# Nanobody design against a DUF4806 domain-containing protein

The target was a DUF4806 domain-containing protein from Calyptratae.

Target sequence, possibly one domain of the protein: MKSGVICLLQKRLLQRVGGKDVTCFIKMAIKTVISDELAVNLTWRGTSEKPSIQQFSIINLIADLSHLNYKTASVFDINRVCQQHFLHAKNRVNRKLKTVNH

Starting nanobody, numbered sequentially along the chain: QVQLQESGGGLVQPGGSLRLSCAASGRSYSDSPMGWFRQAPGKGREFVASIYYYTGSTDYTDSVKGRFTISRDNAKNTMYLQMNNLKPEDTATYYCARYRPFGDLRDVNSADHWGQGTQVTVSS

The predicted pose of the binder on its target:
């Protein structure tokens, strides 16, 4: 699958994402392109029930941009933070529903 | 599945040049970071160079800086290593690698796919 034009637009969108460090940038970048509602159905590493987000081409773009713009961070810390983001997606969706019901 | 095939190795005199190619085949692997590692007899695989798909950002081990140039042709799914001013210590089997996202591209454990290798021999 080729997505050269789409990749340019995605690159420009993600270049506006900031962050004080690489982990913050990656979390904000993922949040920008993947809704909490979609994230409920995904995992960071994949399971038999839910696919891994890491198989998406947008993740390779985020990785490229993180390397270009940030100093290295621990791979362990990146994986842990990203895994927690998807693990807690249902809680974030549920908080939205409570706010609407107020 | 990804399959990686190196070519372009050979025997060359010190000061000579070679260009290695790594053709990637299979579905949907064209946008991963890629790189070159090398292995001399009796040693582990050591990082040589890496390149990202979208940014084209490159990295090199110190001993090859200024002599080697990594590039990729994304339309052809092919990565190259231009090797100039070759020295006997560059003698090794050269492997191309594809990486998983997020990782230290200098770390051999960040690669998830490997080619079969191509021999480079630099001798008088």
């Amino acid at each position: 699958m080729k997505s050269g034009v789409i990749c340019l637009l995605q690159k420009r969108l993600l270049q506006r994402v900031g962050g004080k460090d690489v982990t913050c940038f990656i979390k904000m970048a993922i949040k920008t392109v993947i809704s909490d509602e979609l994230a409920v159905n995904l995992t960071w590493r994949g399971t038999s029930e839910k696919p891994s987000i890491q198989q998406f081409s947008i993740i390779n773009l985020i990785a490229d941009l993180s390397h270009l713009n940030y100093k290295t961070a621990s791979v362990f810390d990146i994986n842990r933070v990203c895994q927690q983001h998807f693990l807690h997606a249902k809680n974030r969706v549920n908080r939205k529903l409570k706010t609407v019901n107020h | 599945q990804v399959q990686l095939q190196e070519s372009g190795g050979g025997l060359v005199q010190p000061g000579g040049s070679l260009r290695l190619s790594c053709a990637a085949s299979g579905r949907s692997y064209s946008d991963s970071p890629m790189g070159w590692f090398r292995q001399a007899p009796g040693k582990g695989r050591e990082f040589v160079a890496s390149i990202y798909y979208y940014t084209g950002s490159t990295d090199y081990t110190d001993s090859v800086k200024g002599r080697f140039t990594i590039s990729r042709d994304n339309a052809k799914n092919t990565m190259y290593l231009q090797m100039n001013n070759l020295k006997p210590e560059d003698t090794a089997t050269y492997y191309c690698a594809r990486y998983r996202p997020f990782g230290d591209l200098r770390d051999v454990n960040s690669a998830d796919h490997w080619g079969q290798g191509t021999q480079v021999t630099v001798s008088s």

Nothing was measured in a lab: every structure and outcome here was a computational prediction.

1. The predicted binding call for Y54G was a large loss against the starting design, which served as the template until a candidate bettered it. In the binder's CDR2 loop, Tyr54 had rested against target Asn60, Leu61 and Asp64, with its backbone hydrogen-bonded to Asp64. With glycine, the binder could not be placed reliably. Removing the ring probably cost both packing surface and loop rigidity.

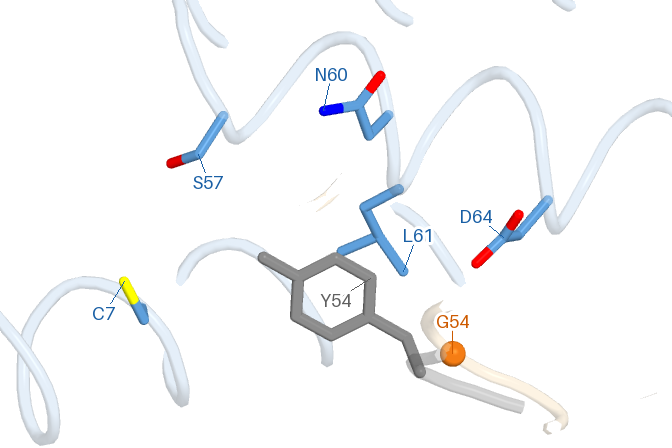
Y54G is shown near target Asn60, Leu61 and Asp64, with the old side chain gray, the new residue orange and the target's residues blue. In every panel, a dashed line is a polar contact in that particular model; only those that persist from model to model count as bonds in the text.

2. Variant Y54F was predicted to preserve affinity. Phenylalanine kept the tyrosine's contacts and also reached target Ile6, while binder Thr55 gained a backbone hydrogen bond to target Asp64. The hydroxyl therefore seemed dispensable as long as the ring remained. The template kept Tyr54.

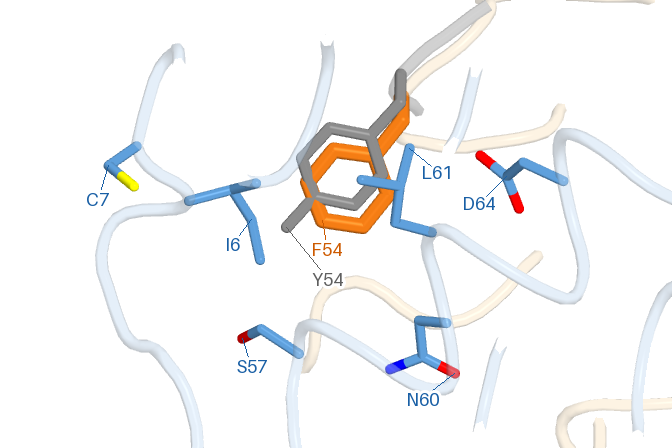
Y54F is shown with target Ile6, Asn60, Leu61 and Asp64.

3. Y29D was computed to be binding-neutral. Neither tyrosine nor aspartate at this CDR1 position made a lasting contact with the target, which probably explained why so large a change in size and charge was tolerated. It was not carried forward.

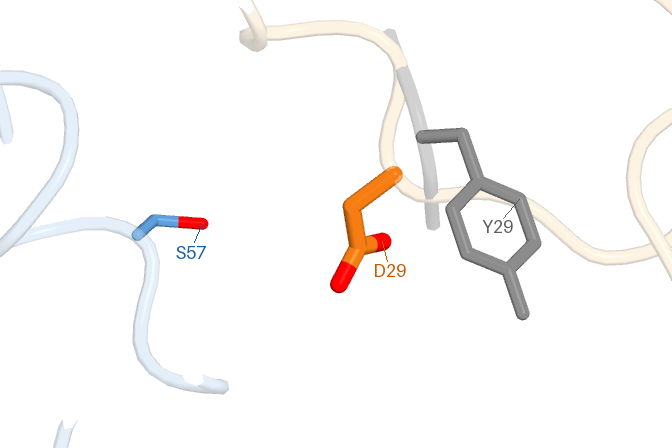
Y29D is shown with target Ser57.

4. With D31Q, the binder was expected to hold the target about as tightly as the template did. Asp31 in CDR1 had hydrogen-bonded to target Ser57 and Asn60 and lain against Asn60. Glutamine made only a hydrogen bond from its backbone to Asn60, suggesting that the aspartate's side-chain contacts contributed little overall. Asp31 stayed.

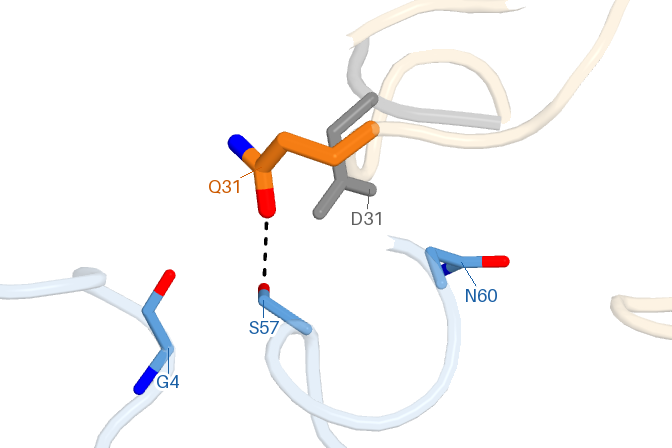
D31Q is shown alongside target Ser57 and Asn60.

5. Y54E appeared strongly detrimental to predicted binding and was dropped. The ring's packing against target Asn60, Leu61 and Asp64 gave way to a complex with no dependable arrangement. Glutamate lacked the flat aromatic surface, and its negative charge may also have been unwelcome beside Asp64.

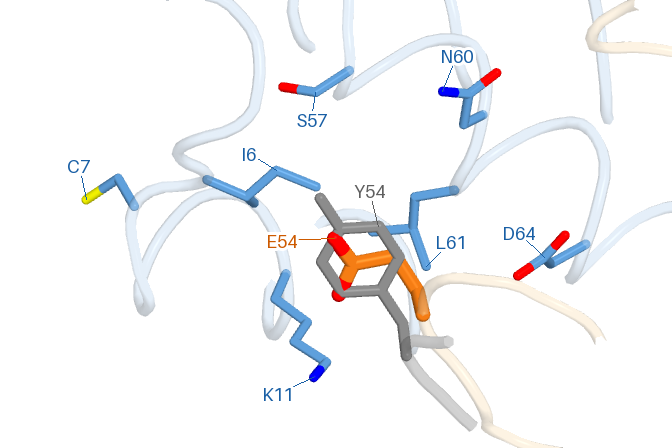
Y54E is shown among target Lys11, Asn60, Leu61 and Asp64.

6. Y53L on the binder sent modelled binding down relative to the template. Tyr53 in CDR2 had hydrogen-bonded to target Asp64 through its backbone, and the leucine variant had no clear binding position. Leucine could in principle make the same bond, so the contacts did not explain the loss, though the ring may have supported the loop's shape. Tyr53 was retained.

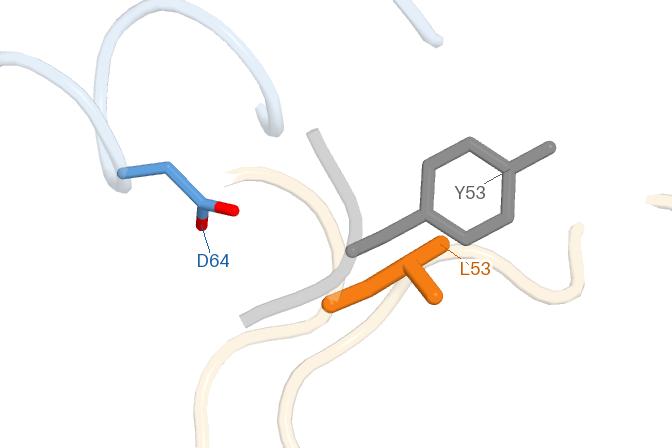
Y53L is shown next to target Asp64.

7. The computed binding call for S28A, Y52E and G103T together was no change. Binder position 28 still had no stable contact, and Thr103 only brushed target His67 and Val75, much as glycine had brushed Val75. In CDR2, Glu52 kept the tyrosine's packing against target Asp64 and His67 and added a hydrogen bond to His67, but brought a like charge close to Asp64. Bond and repulsion may have offset each other, although the combined replacements left this untested. None was adopted.

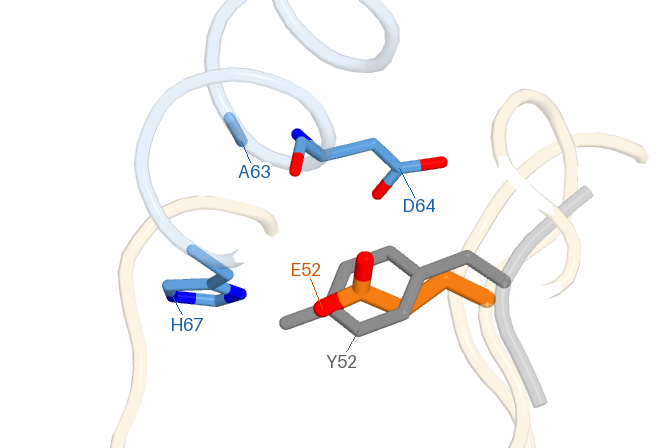
Y52E is shown with target Ala63, Asp64 and His67.

8. Variant S32T was modelled as affinity-preserving. Serine and threonine at this CDR1 position both merely grazed target Asn60, so the extra methyl group apparently found little to do. Binder Tyr52 picked up a hydrogen bond to target His67 without evident benefit, and the template stood.

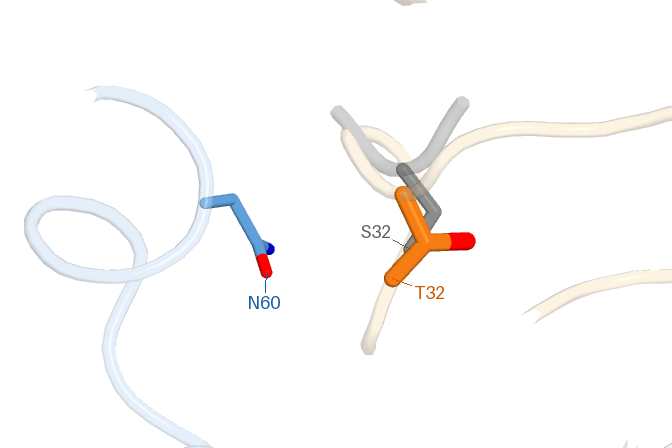
S32T is shown near target Asn60.

9. Y53R, T55I and F102L together were a large loss for predicted binding. In the template, Tyr53 had bonded through its backbone to target Asp64, and Thr55 had lain against target Asp64 and Leu68. Phe102 in CDR3 had occupied a hydrophobic patch formed by target Ile26, Trp44, Ile59, Ile62, Ala63 and Ile78. The candidate yielded no trustworthy complex and was discarded. With three contacting residues replaced at once, no single one could be blamed.

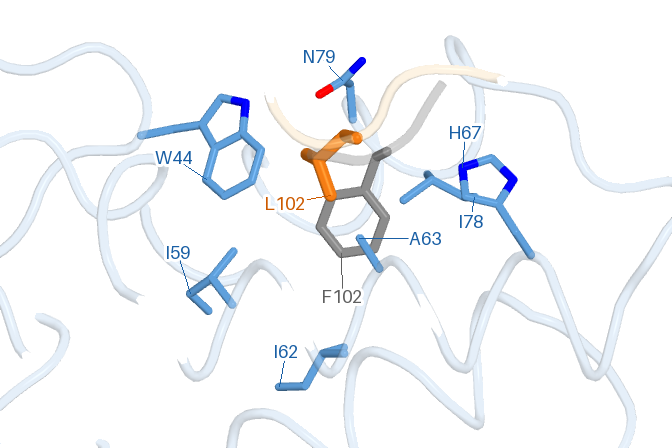
F102L is shown among target Trp44, Ile59, Ile62, Ala63 and Ile78.

10. With Y54L, the binder was predicted to hold the target far more loosely. No convincing interface took the place of the tyrosine's contacts with target Asn60, Leu61 and Asp64. Since phenylalanine had been tolerated, hydrophobicity alone seemed insufficient, and the ring's shape or reach probably mattered. The template was unchanged.

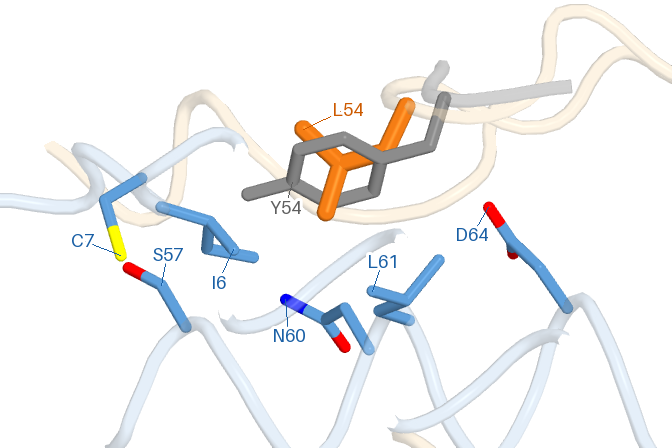
Y54L is shown with target Ile6, Asn60, Leu61 and Asp64.

11. Y52R appeared beneficial to computed binding. Arginine preserved the packing against target Asp64 and His67, and added a salt bridge to the former and a hydrogen bond to the latter. Elsewhere, binder Phe102 lost touch with target Ile62. A His67 bond had also formed in candidates 7 and 8 without a gain, so pairing a positive charge with Asp64 was the likelier cause. This candidate became the template.

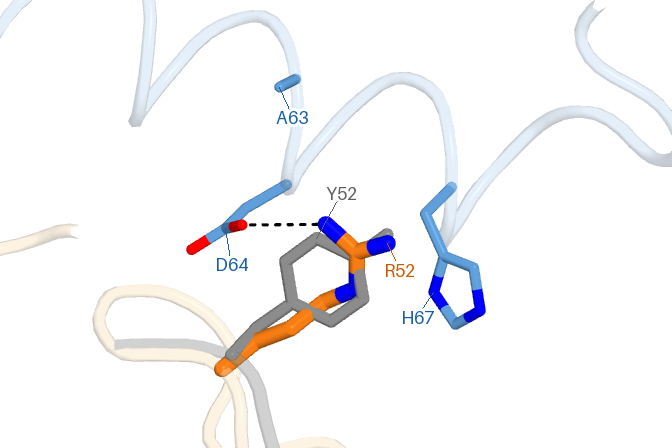
Y52R is shown alongside target Ala63, Asp64 and His67.

12. Y54V on the binder sent predicted binding far below that of the new template. There, Tyr54 had packed against target Asn60, Leu61 and Asp64, with hydrogen bonds from its backbone to target Lys11 and Asp64. The valine variant could not be positioned with confidence, plausibly because a short, branched side chain could not cover the same surface. It was set aside.

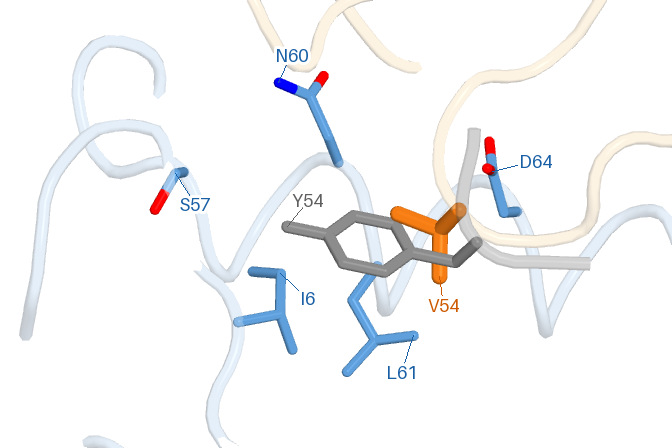
Y54V is shown near target Ile6, Asn60, Leu61 and Asp64.

13. The predicted binding call for Y54L, now in the presence of binder Arg52, was again a large loss. The tyrosine's packing and its backbone bonds to target Lys11 and Asp64 gave way to an uncertain placement. The salt bridge nearby apparently could not make up for the missing ring, and Tyr54 stayed.

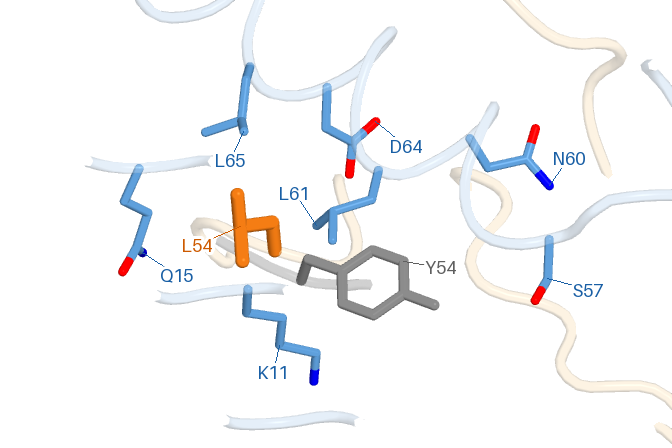
Y54L is shown among target Lys11, Asn60, Leu61, Asp64 and Leu65.

14. Variant R27K was expected to preserve affinity. Arg27 in CDR1 had only skimmed target Gln55, and lysine kept the positive charge while making no persistent contact. That marginal interaction seemed to count for little. The template kept Arg27.

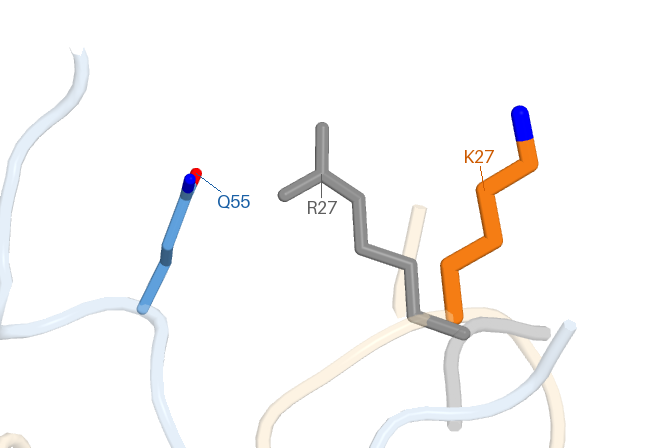
R27K is shown with target Gln55.

15. S32R was a gain for modelled binding. Where serine had scarcely reached target Asn60, arginine lay against it, hydrogen-bonded to it and also bonded to the backbone of target Gln54. Binder Asp31 recovered the hydrogen bond to target Ser57 seen in the starting design. Arginine's length and multiple donor groups probably let it bridge a gap that serine and threonine could not. Arg32 joined Arg52 in the template.

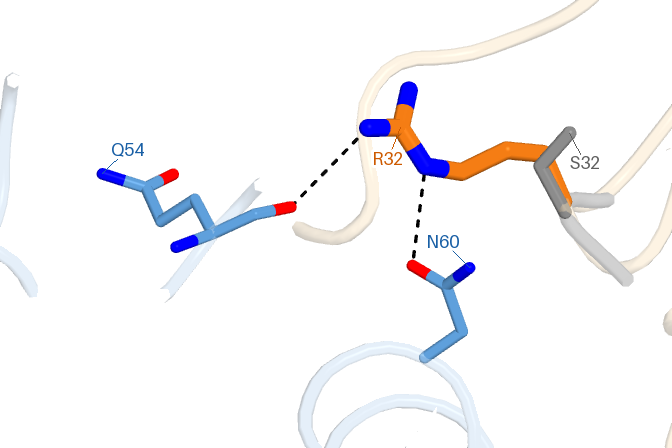
S32R is shown near target Gln54 and Asn60.

16. With Y54Q, the binder was computed to hold the target much more loosely. The template's Tyr54 had contacted target Ile6, Asn60, Leu61 and Asp64, whereas glutamine left the binding arrangement unresolved. This uncharged counterpart of glutamate also fared badly, pointing to loss of the ring more than to charge. It was not kept.

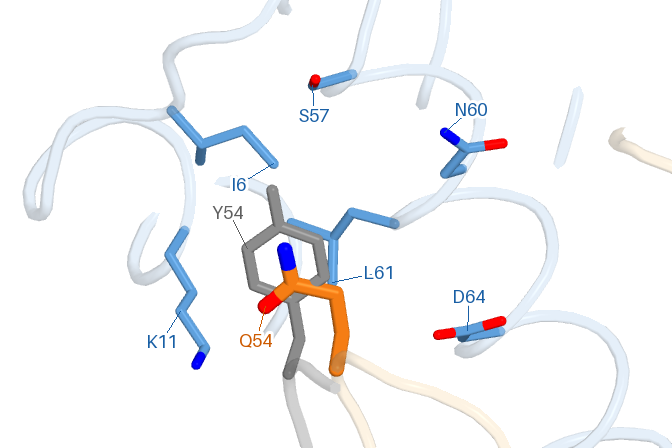
Y54Q is shown alongside target Ile6, Asn60, Leu61 and Asp64.

17. T55M appeared detrimental to predicted binding. Methionine kept the threonine's packing against target Asp64 and Leu68 and extended it to Leu65, so the contacts alone did not account for the result. A long, flexible side chain may have been costlier to hold in place, or may have supported CDR2 less well. Thr55 remained.

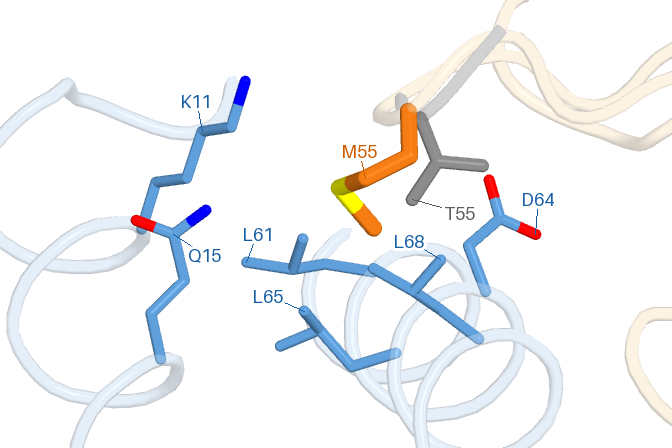
T55M is shown with target Asp64, Leu65 and Leu68.

18. S57Q, F102Q and G103Q on the binder moved predicted binding up relative to the template. In CDR2, Ser57 had made no regular contact, whereas Gln57 packed against target His67 and Leu68 and hydrogen-bonded to their backbones. In CDR3, Gln102 stayed against target Trp44 but gave up the phenylalanine's contacts with target Ile26, Ile59, Ala63 and Ile78. Instead it lay against target Gln54 and formed hydrogen bonds to that residue's backbone, to target Asn60 and, through its own backbone, to target Asn79. Binder Gln103, like the glycine before it, hardly met target Val75. Other binder residues adjusted: Thr55 reached target Leu65, Pro101 settled against target Gln54 and Gln55, and Arg32 lost its contacts with target Gln54 and Asn60. The new interactions plausibly outweighed those surrendered, but no replacement could be credited separately. All three entered the template.

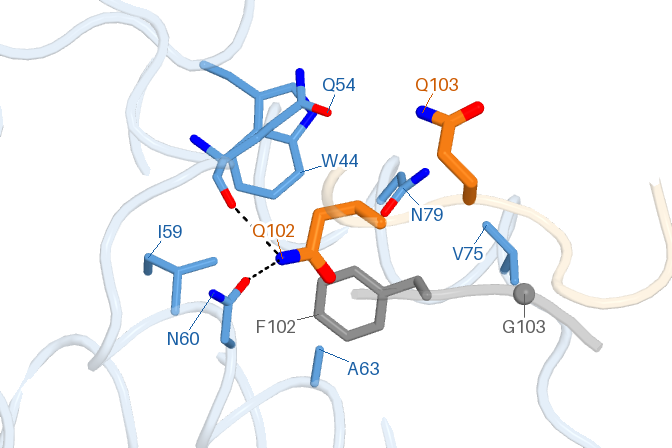
F102Q and G103Q are shown among target Trp44, Gln54, Asn60, Val75 and Asn79.

19. The modelled binding call for Y53F, T55I and Q57L together was a loss. Binder Phe53 only grazed target Asp64, without the tyrosine's backbone hydrogen bond, while Ile55 kept the packing against target Asp64, Leu65 and Leu68. Binder Leu57 still lay against target His67 and Leu68 but had no side-chain amide to bond to their backbones. The missing hydrogen bonds offered a plausible explanation, though the individual effects were not separated. The template was retained.

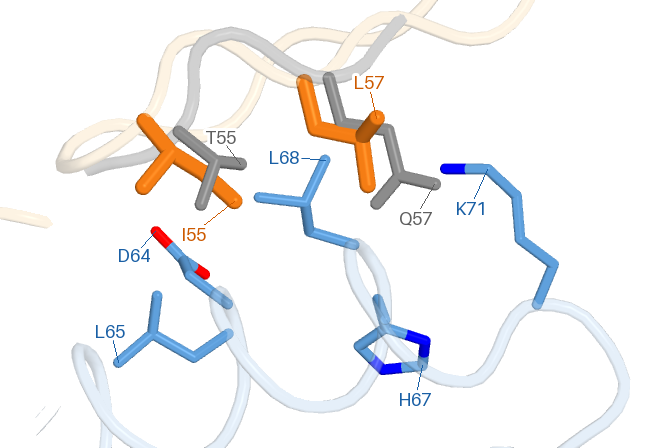
Q57L and T55I are shown with target Asp64, Leu65, His67 and Leu68.

The best design overall was candidate 18, which carried S32R, Y52R, S57Q, F102Q and G103Q. It was predicted to bind far better than the starting nanobody, and its interface was modelled with confidence.

Final sequence: QVQLQESGGGLVQPGGSLRLSCAASGRSYSDRPMGWFRQAPGKGREFVASIRYYTGQTDYTDSVKGRFTISRDNAKNTMYLQMNNLKPEDTATYYCARYRPQQDLRDVNSADHWGQGTQVTVSS

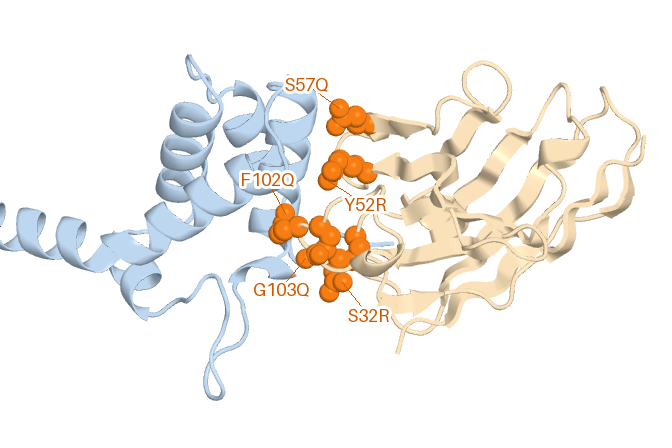
The whole final complex is shown with the target pale blue, the binder pale orange and the side chains that differ from the start as orange spheres.

The predictions favored a binder whose CDR2 gripped the helical stretch from target Asn60 to Leu68, centred on Asp64. The clearest requirement was an aromatic ring at binder position 54, either tyrosine or phenylalanine. Around it, they favored arginine at 52 to pair with target Asp64, the original tyrosine at 53 and a compact threonine at 55. Glutamine at binder position 57 could bond to the backbone of target His67 and Leu68, although it was only ever assessed alongside other replacements.

A second area, around target Gln54 and Asn60, appeared to suit long hydrogen-bonding side chains. Binder Arg32 served it first, and Gln102 took over in the final design with Pro101 packing alongside, so whether Arg32 was still needed remained open. Binder positions 27, 28, 29 and 31 tolerated the replacements tried but gained nothing from them.

The predictions argued against non-aromatic residues at binder position 54, leucine at 53 and methionine at 55. Less certainly, they also disfavored trading CDR2's polar groups for purely hydrophobic packing.